# Fitting a minibinder to a YchJ family protein

This site on a YchJ family protein from Kiloniella sp. mixes oily leucines and aromatic rings with charged and polar groups. A binder has to cover the nonpolar surface without burying polar atoms that lack a partner. Our starting design is a 68-residue minibinder with three helices and a short tail.

Target sequence: MVETEMCPCGAGDPYDVCCCRFHSGLALPETAEQLMRSRYSAYVKQDVSYLRATLWPQYQKSFNELGTLLRAQDSRWLGLEVIASDRGQVTDKEGSVVFVARSVVNGVAHEQREKSLFRKKGRQWYYVKALSE

Starting binder: SKAAMLEQRKRAVRTALRVVDYALENGNSFEEAKAQFYKDISGYSDKDQAKDALDLRSLYYQYKYFPF

Here is the predicted structure of the unmutated complex.
Amino acid sequence: MVETEMCPCGAGDPYDVCCCRFHSGLALPETAEQLMRSRYSAYVKQDVSYLRATLWPQYQKSFNELGTLLRAQDSRWLGLEVIASDRGQVTDKEGSVVFVARSVVNGVAHEQREKSLFRKKGRQWYYVKALSE
Amino acid sequence: SKAAMLEQRKRAVRTALRVVDYALENGNSFEEAKAQFYKDISGYSDKDQAKDALDLRSLYYQYKYFPF
């Protein structure tokens, strides 16, 4: 039986032809925005291995999967809004994305606005860190 | 089973996170809160306690200040 689910990232496509490609390893995100959207979807899907693997390589060893999993499990995700991006396109090696993620965490509404830095190493985009706005 | 052990560990970590939040609210340092929580962990060596202390700080930060 085929199930159709819209991708949590809000790009407007079904998950199976959107972020699922990245989570399954069939494709790599081509832009910083695609990576950021795929990381949001990974939180919704509780795919902590994907979240660790897409961190800037030097930060992967210090990533705490259990803490991340618990926060993802405690969150009811309401949506993602991408506000802006600077560079981070197919031919770039670096870029930033400004977004707002909304959730309910332990019954309390939560809103996270962040400007995030992304860098490309080889053919793969990585999340590096949050930036000051 | 693996699943049952994971659920038990998650519950223990949630309790630890609550204990740390409470201690910080009352003016204790993170290290003081952590030390109090782990004082009663019987069977652990100093090396194991150091490892758990590092893991709890990482857990606390990842839970409270998660990146996208």
């Amino acid at each position: 039986m085929v199930e159709t689910e819209m991708c949590p990232c809000g790009a407007g496509d079904p998950y199976d032809v959107c972020c699922c490609r990245f989570h399954s390893g069939l494709a790599l995100p081509e832009t910083a925005e695609q990576l950021m959207r795929s990381r949001y979807s990974a939180y919704v899907k509780q795919d902590v291995s994907y979240l660790r693997a897409t961190l800037w390589p030097q930060y992967q060893k210090s990533f705490n999967e259990l803490g991340t999993l618990l926060r993802a499990q405690d969150s009811r995700w309401l949506g993602l809004e991408v506000i802006a991006s600077d560079r981070g396109q197919v031919t770039d090696k670096e870029g930033s994305v400004v977004f707002v993620a909304r959730s309910v965490v332990n019954g309390v509404a939560h809103e996270q606005r962040e400007k995030s830095l992304f860098r490309k190493k080889g053919r793969q985009w990585y999340y590096v860190k949050a930036l000051s706005e | 089973s693996k699943a049952a052990m994971l659920e038990q560990r998650k519950r223990a970590v949630r309790t630890a996170l609550r204990v740390v939040d409470y201690a910080l609210e009352n003016g204790n340092s993170f290290e003081e809160a952590k030390a109090q929580f782990y004082k009663d962990i019987s069977g652990y060596s100093d090396k194991d306690q150091a490892k758990d202390a590092l893991d709890l700080r990482s857990l606390y930060y990842q839970y409270k200040y998660f990146p996208f």

Every structure and binding outcome here is computed, and none is measured. Each step mutates the best binder so far, called the reference.

## 1. Phe68Trp

The binder's last residue, Phe68, nestles against target Tyr40, Tyr43, Trp77, Phe99 and Ala101. If the reference acquires Phe68Trp, which way does predicted binding move?

Prediction: Probably nowhere, so the reference stays. Tryptophan keeps those neighbours and adds target Met36 and Gln112, while binder Arg9 loses target Leu66. The pocket seems to accept a larger ring without rewarding it.

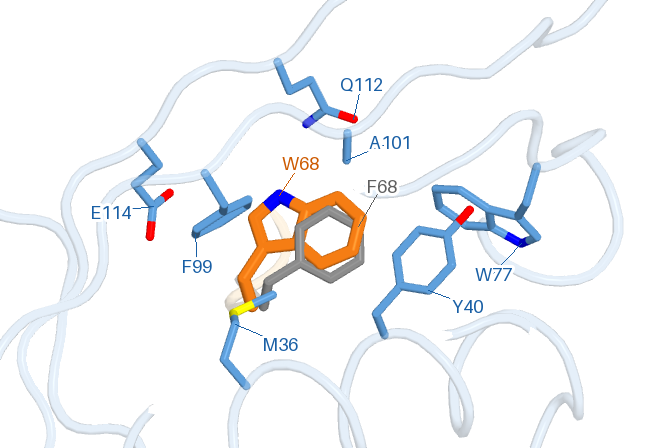
Phe68Trp near target Tyr40, Trp77 and Phe99, with the old side chain gray, the new one orange and target residues blue. Dashes in these pictures mark polar contacts in a single prediction; the description keeps to bonds found in a majority of the models.

## 2. Ala50Lys

Ala50, in binder helix 3, has no lasting contact with the target. Is Ala50Lys likely to make the binder stickier?

Prediction: Yes, likely stickier, and this becomes the reference. Lysine makes no lasting contact either, so the interface does not explain the gain.

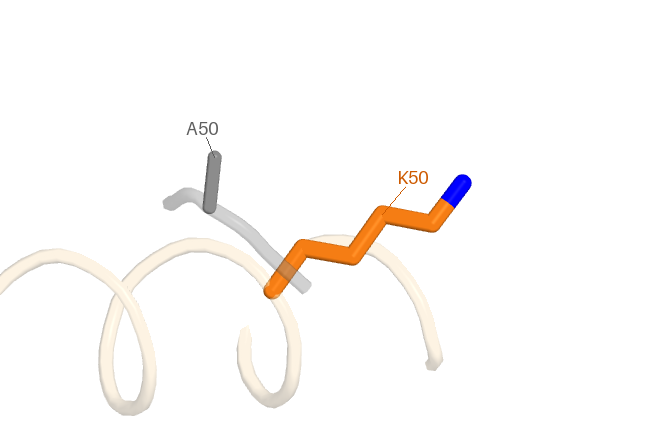
Ala50Lys, with the old binder overlaid on the new pose and no target residue near enough to draw.

## 3. Asp52Glu

Asp52, also in helix 3, only grazes target Leu66. Does Asp52Glu weaken or strengthen the modelled grip?

Prediction: It weakens it, and aspartate stays. Glutamate finds no steady partner, binder Arg14 leaves target Leu70, and binder Lys64 loses a backbone hydrogen bond to target Arg71. The charge is unchanged, so the longer side chain may act indirectly.

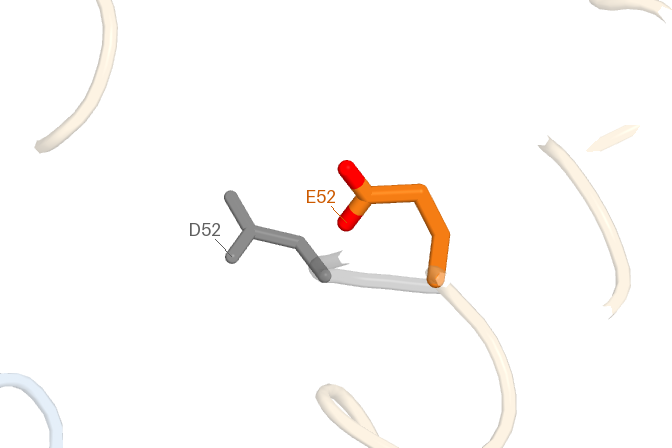
Asp52Glu, with the old binder overlaid on the new pose and no target residue within drawing range.

## 4. Asp40Glu + Phe66Tyr

Asp40, in helix 2, has no steady target contact, while Phe66 in the tail lies against target Tyr43, Arg71, Trp77 and Gln112. Is this pair predicted to enhance affinity, reduce it or be neutral?

Prediction: Affinity-enhancing, and both mutations enter the reference. The pose shifts. Glu40 remains without a partner, while Tyr66 meets target Leu55 and Tyr127, forming a backbone hydrogen bond with the latter.

Binder Leu17 now rests on target Gly67 and Arg71, and binder Asp21 forms a salt bridge with that arginine, although helix 3 gives up some contacts. The new seating may explain the gain, but neither mutation can be credited alone.

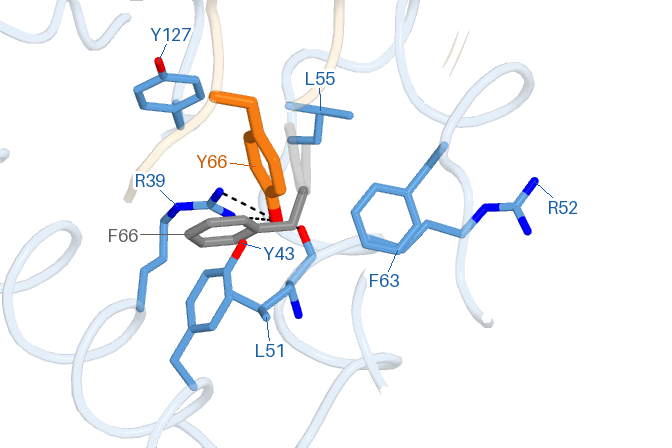
Phe66Tyr near target Tyr43, Leu55 and Tyr127, with the old binder overlaid on the new pose.

## 5. Lys64Arg

Lys64, late in helix 3, just brushes target Ala130. Does Lys64Arg leave modelled binding better or worse?

Prediction: Far worse, so lysine stays. Arginine settles against target His110 and the pose moves, breaking the contacts of binder Leu17 and Asp21. Those losses probably outweigh the new contacts helix 1 finds. Preserving charge need not preserve a pose.

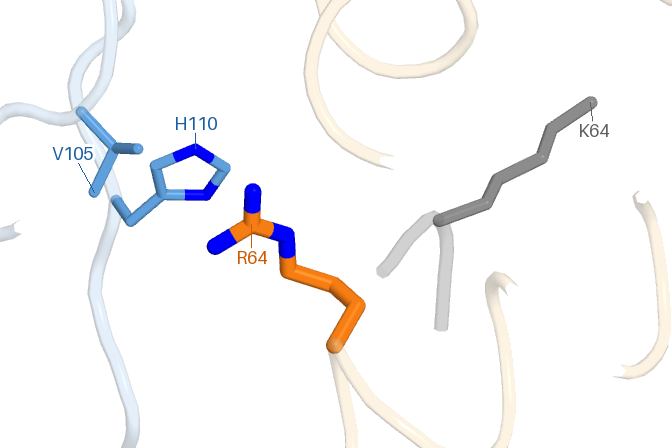
Lys64Arg near target Val105 and His110, with the old binder overlaid on the new pose.

## 6. Tyr63Gly + Phe68Leu

Tyr63, in helix 3, leans on target Arg71 and hydrogen-bonds to target Thr68, while Phe68 occupies the aromatic pocket. With both mutations, where does predicted binding go?

Prediction: Sharply downward, and the pair is dropped. The binder has no reliable placement, so there are no new contacts to interpret. Glycine removes an interface ring and may loosen the helix, but the two effects cannot be separated here.

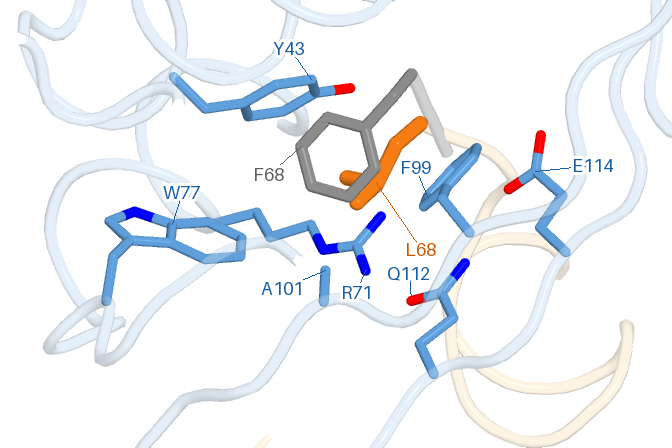
Phe68Leu near target Tyr43, Trp77 and Phe99.

## 7. Leu17Val

Leu17, in helix 1, covers target Gly67 and Arg71. Is Leu17Val likely to make the binder stickier?

Prediction: No, likely much less sticky, so leucine stays. Valine holds no steady contact, the pose shifts, and binder Asp21 loses its salt bridge. Helix 3 trades contacts, with binder Ser58 and Leu59 leaving target Asn64. Valine is probably too short to span the gap, and its branching close to the backbone suits helices less well.

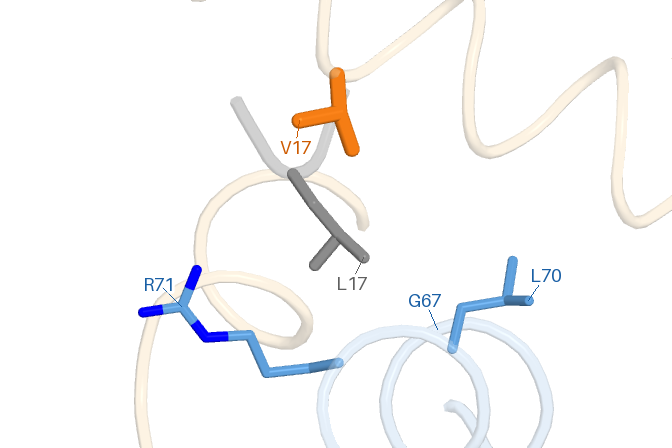
Leu17Val beside target Gly67, Leu70 and Arg71.

## 8. Asp52Tyr

In the present reference, Asp52 has no steady target partner. Does Asp52Tyr strengthen or weaken the modelled grip?

Prediction: It strengthens it greatly, giving a new reference. Tyrosine has no steady partner either. Elsewhere, binder Lys10 reaches target Leu66, and binder Asp55 and Tyr66 hydrogen-bond to target Asn64 and Ser62, respectively. Some contacts with target Tyr127 and Trp77 disappear.

Losing a negative charge or adding a ring may alter how the binder's helices sit, but the contacts do not establish the cause.

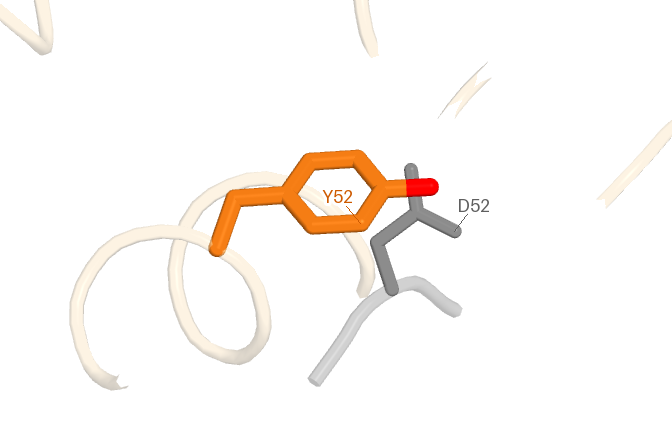
Asp52Tyr, with the old binder overlaid on the new pose and no target residue close enough to show.

## 9. Tyr66Arg

Tyr66 now lies on target Leu55, Tyr59 and Tyr127 and hydrogen-bonds to target Ser62. How would you classify the predicted effect of Tyr66Arg on affinity?

Prediction: Neutral, so tyrosine stays. Arginine keeps both target tyrosines, exchanging Leu55 and Ser62 for Val128 and Lys129. Binder Phe68 gains a backbone hydrogen bond to target Glu114. Arginine's long chain may supply packing comparable to a ring's.

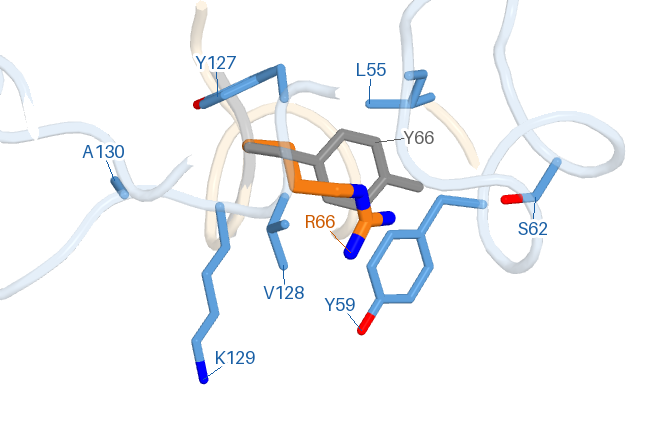
Tyr66Arg among target Tyr59, Tyr127, Val128 and Lys129.

## 10. Tyr66Phe

Tyr66Phe removes the hydroxyl from a ring that hydrogen-bonds to target Ser62. Is modelled binding better or worse?

Prediction: Neither; it looks about equal, and the reference stands. The ring still meets target Leu55, Tyr59 and Tyr127, though binder Lys10 loses target Leu66. The hydroxyl appears dispensable here, which cautions against crediting it for step 4.

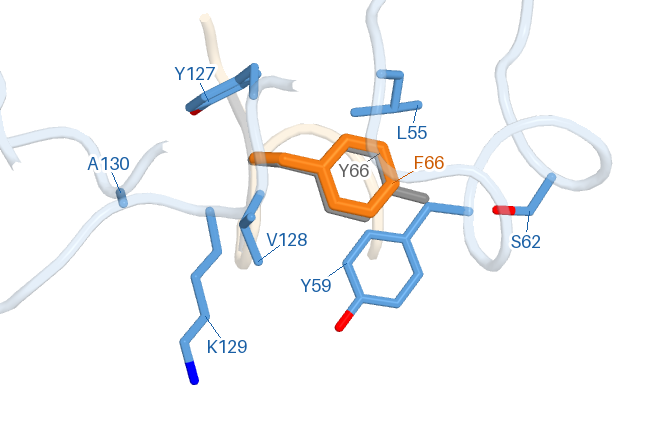
Tyr66Phe beside target Leu55, Tyr59, Ser62 and Tyr127.

## 11. Val13Leu

Val13, in helix 1, sits against target Leu66 and Leu70. If the reference acquires Val13Leu, which way does predicted binding move?

Prediction: It probably stays flat, and valine remains. Leucine adds target Gly67, but binder Leu17 and Leu59 both lose that residue. The extra bulk seems merely to redistribute packing.

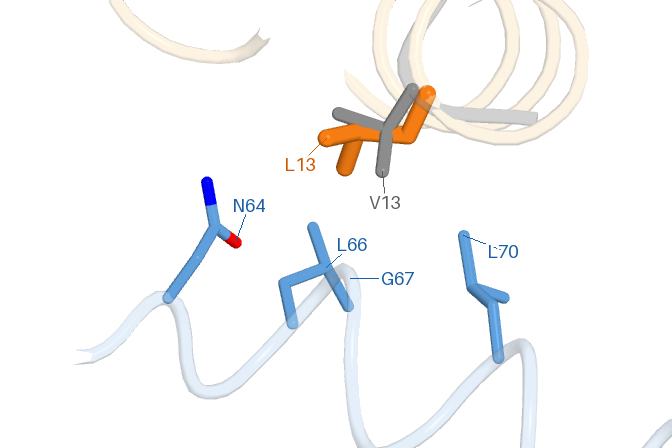
Val13Leu near target Leu66, Gly67 and Leu70.

## 12. Tyr66Met

Tyr66Met puts a flexible chain where a ring meets target Leu55, Tyr59 and Tyr127. Is the binder likely to become stickier?

Prediction: No, likely unchanged, so tyrosine is kept. Methionine touches target Tyr59, Tyr127 and Lys129, and binder Phe68 again gains a backbone hydrogen bond to target Glu114. Covering the target tyrosines apparently needs no aromatic ring.

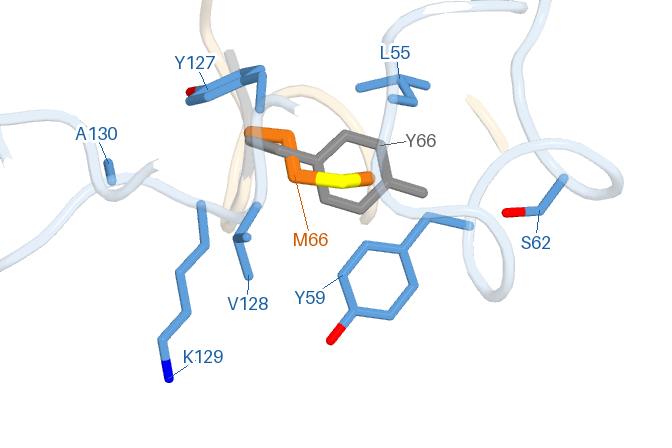
Tyr66Met near target Tyr59, Tyr127 and Lys129.

## 13. Gln62Val

Gln62, in helix 3, rests on target Phe63 and hydrogen-bonds to target Thr68 and the backbone of target Asn64. What does Gln62Val do to the modelled grip?

Prediction: It weakens it, and glutamine stays. Valine only skims target Ser62. It lacks both the reach and the amide needed for those hydrogen bonds, which probably explains the loss.

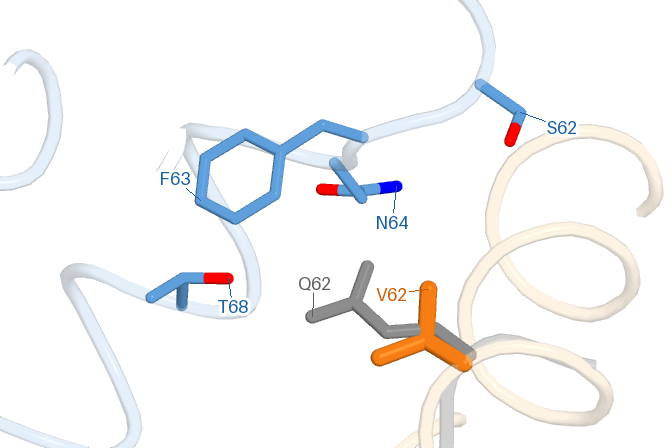
Gln62Val near target Ser62, Phe63, Asn64 and Thr68.

## 14. Phe68Gly

Phe68 now contacts target Met36, Arg39, Tyr40, Tyr43, Phe99 and Tyr127, with backbone hydrogen bonds to Arg39, Tyr43 and Tyr127. Is Phe68Gly predicted to enhance affinity, reduce it or be neutral?

Prediction: Neutral, and the reference is unchanged. Glycine loses the ring's packing but keeps those hydrogen bonds and adds one to target Glu114. The terminal backbone may matter more than its side chain. This casts suspicion on Tyr63Gly in step 6, although that step uses an earlier reference.

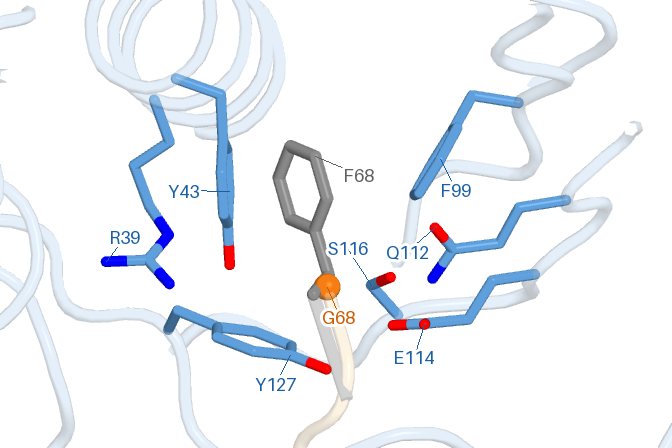
Phe68Gly near target Arg39, Tyr43, Glu114 and Tyr127.

## 15. Tyr66His

Tyr66His places a smaller, more polar ring where tyrosine meets target Leu55, Tyr59, Ser62 and Tyr127. Does modelled binding come out better or worse?

Prediction: About equal, so tyrosine remains. Histidine keeps the packing without the hydrogen bond to target Ser62, again suggesting that this surface accepts varied side chains.

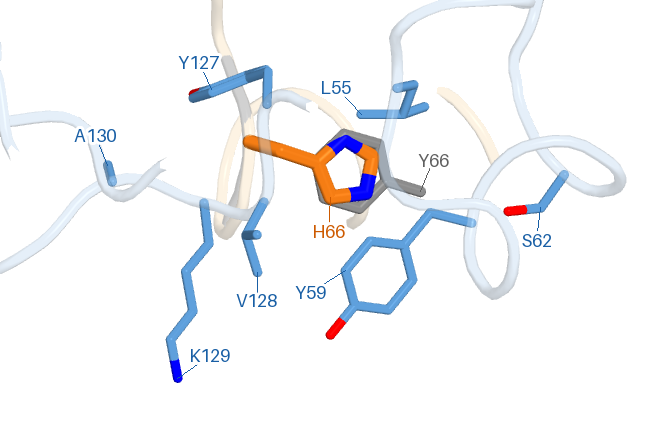
Tyr66His beside target Leu55, Tyr59 and Tyr127.

## 16. Leu17Glu

Leu17 still lies on target Gly67 and Arg71. With Leu17Glu, where does predicted binding go?

Prediction: Probably nowhere, and leucine is retained. Glutamate keeps both contacts and adds a salt bridge to target Arg71, perhaps offset by the cost of shedding water around its charge. Alongside valine's result, this suggests that reach matters more than oiliness.

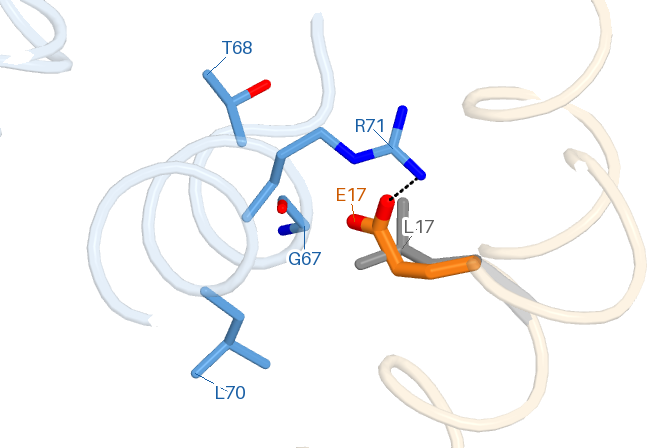
Leu17Glu beside target Gly67 and Arg71.

## What this target wants from a binder

The best design is the reference from step 8, carrying Asp40Glu + Ala50Lys + Asp52Tyr + Phe66Tyr. It is predicted to bind far better than the start, with a confidently modelled interface.

Final binder: SKAAMLEQRKRAVRTALRVVDYALENGNSFEEAKAQFYKEISGYSDKDQKKYALDLRSLYYQYKYYPF

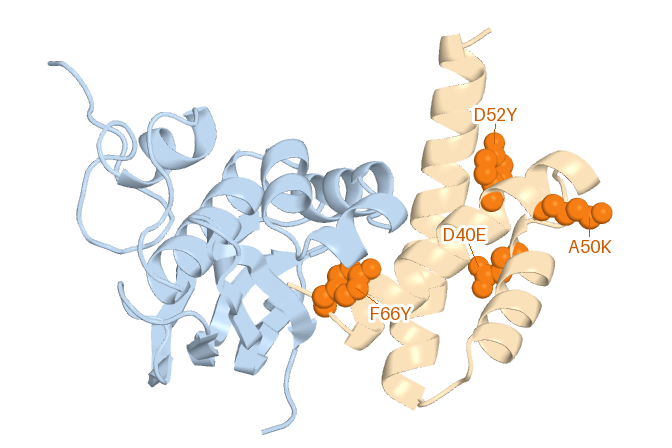
The final complex, with the target pale blue, the binder pale orange and side chains that differ from the start as orange spheres.

In binder helix 1, the predictions favor valine or leucine at 13 against target Leu66 and Leu70, and a side chain at 17 long enough to reach target Gly67 and Arg71. Binder Arg14 and Asp21 provide salt bridges to target Asp74 and Arg71, respectively, though neither is mutated here.

In helix 3, they favor a long, hydrogen-bonding residue at 62, such as glutamine, and support keeping Tyr63 against target Arg71. Binder Asp55, Ser58 and Leu59 gather around target Asn64. Lys50 and Tyr52 improve predicted binding without steady target contact, for reasons that remain uncertain.

The tail is more forgiving in these models. Position 66 accepts varied, sizeable side chains over target Tyr59 and Tyr127, while position 68 seems chiefly to need its backbone hydrogen bonds. The predictions advise against valine at 17 or 62, glutamate at 52, arginine at 64, and the combination Tyr63Gly + Phe68Leu.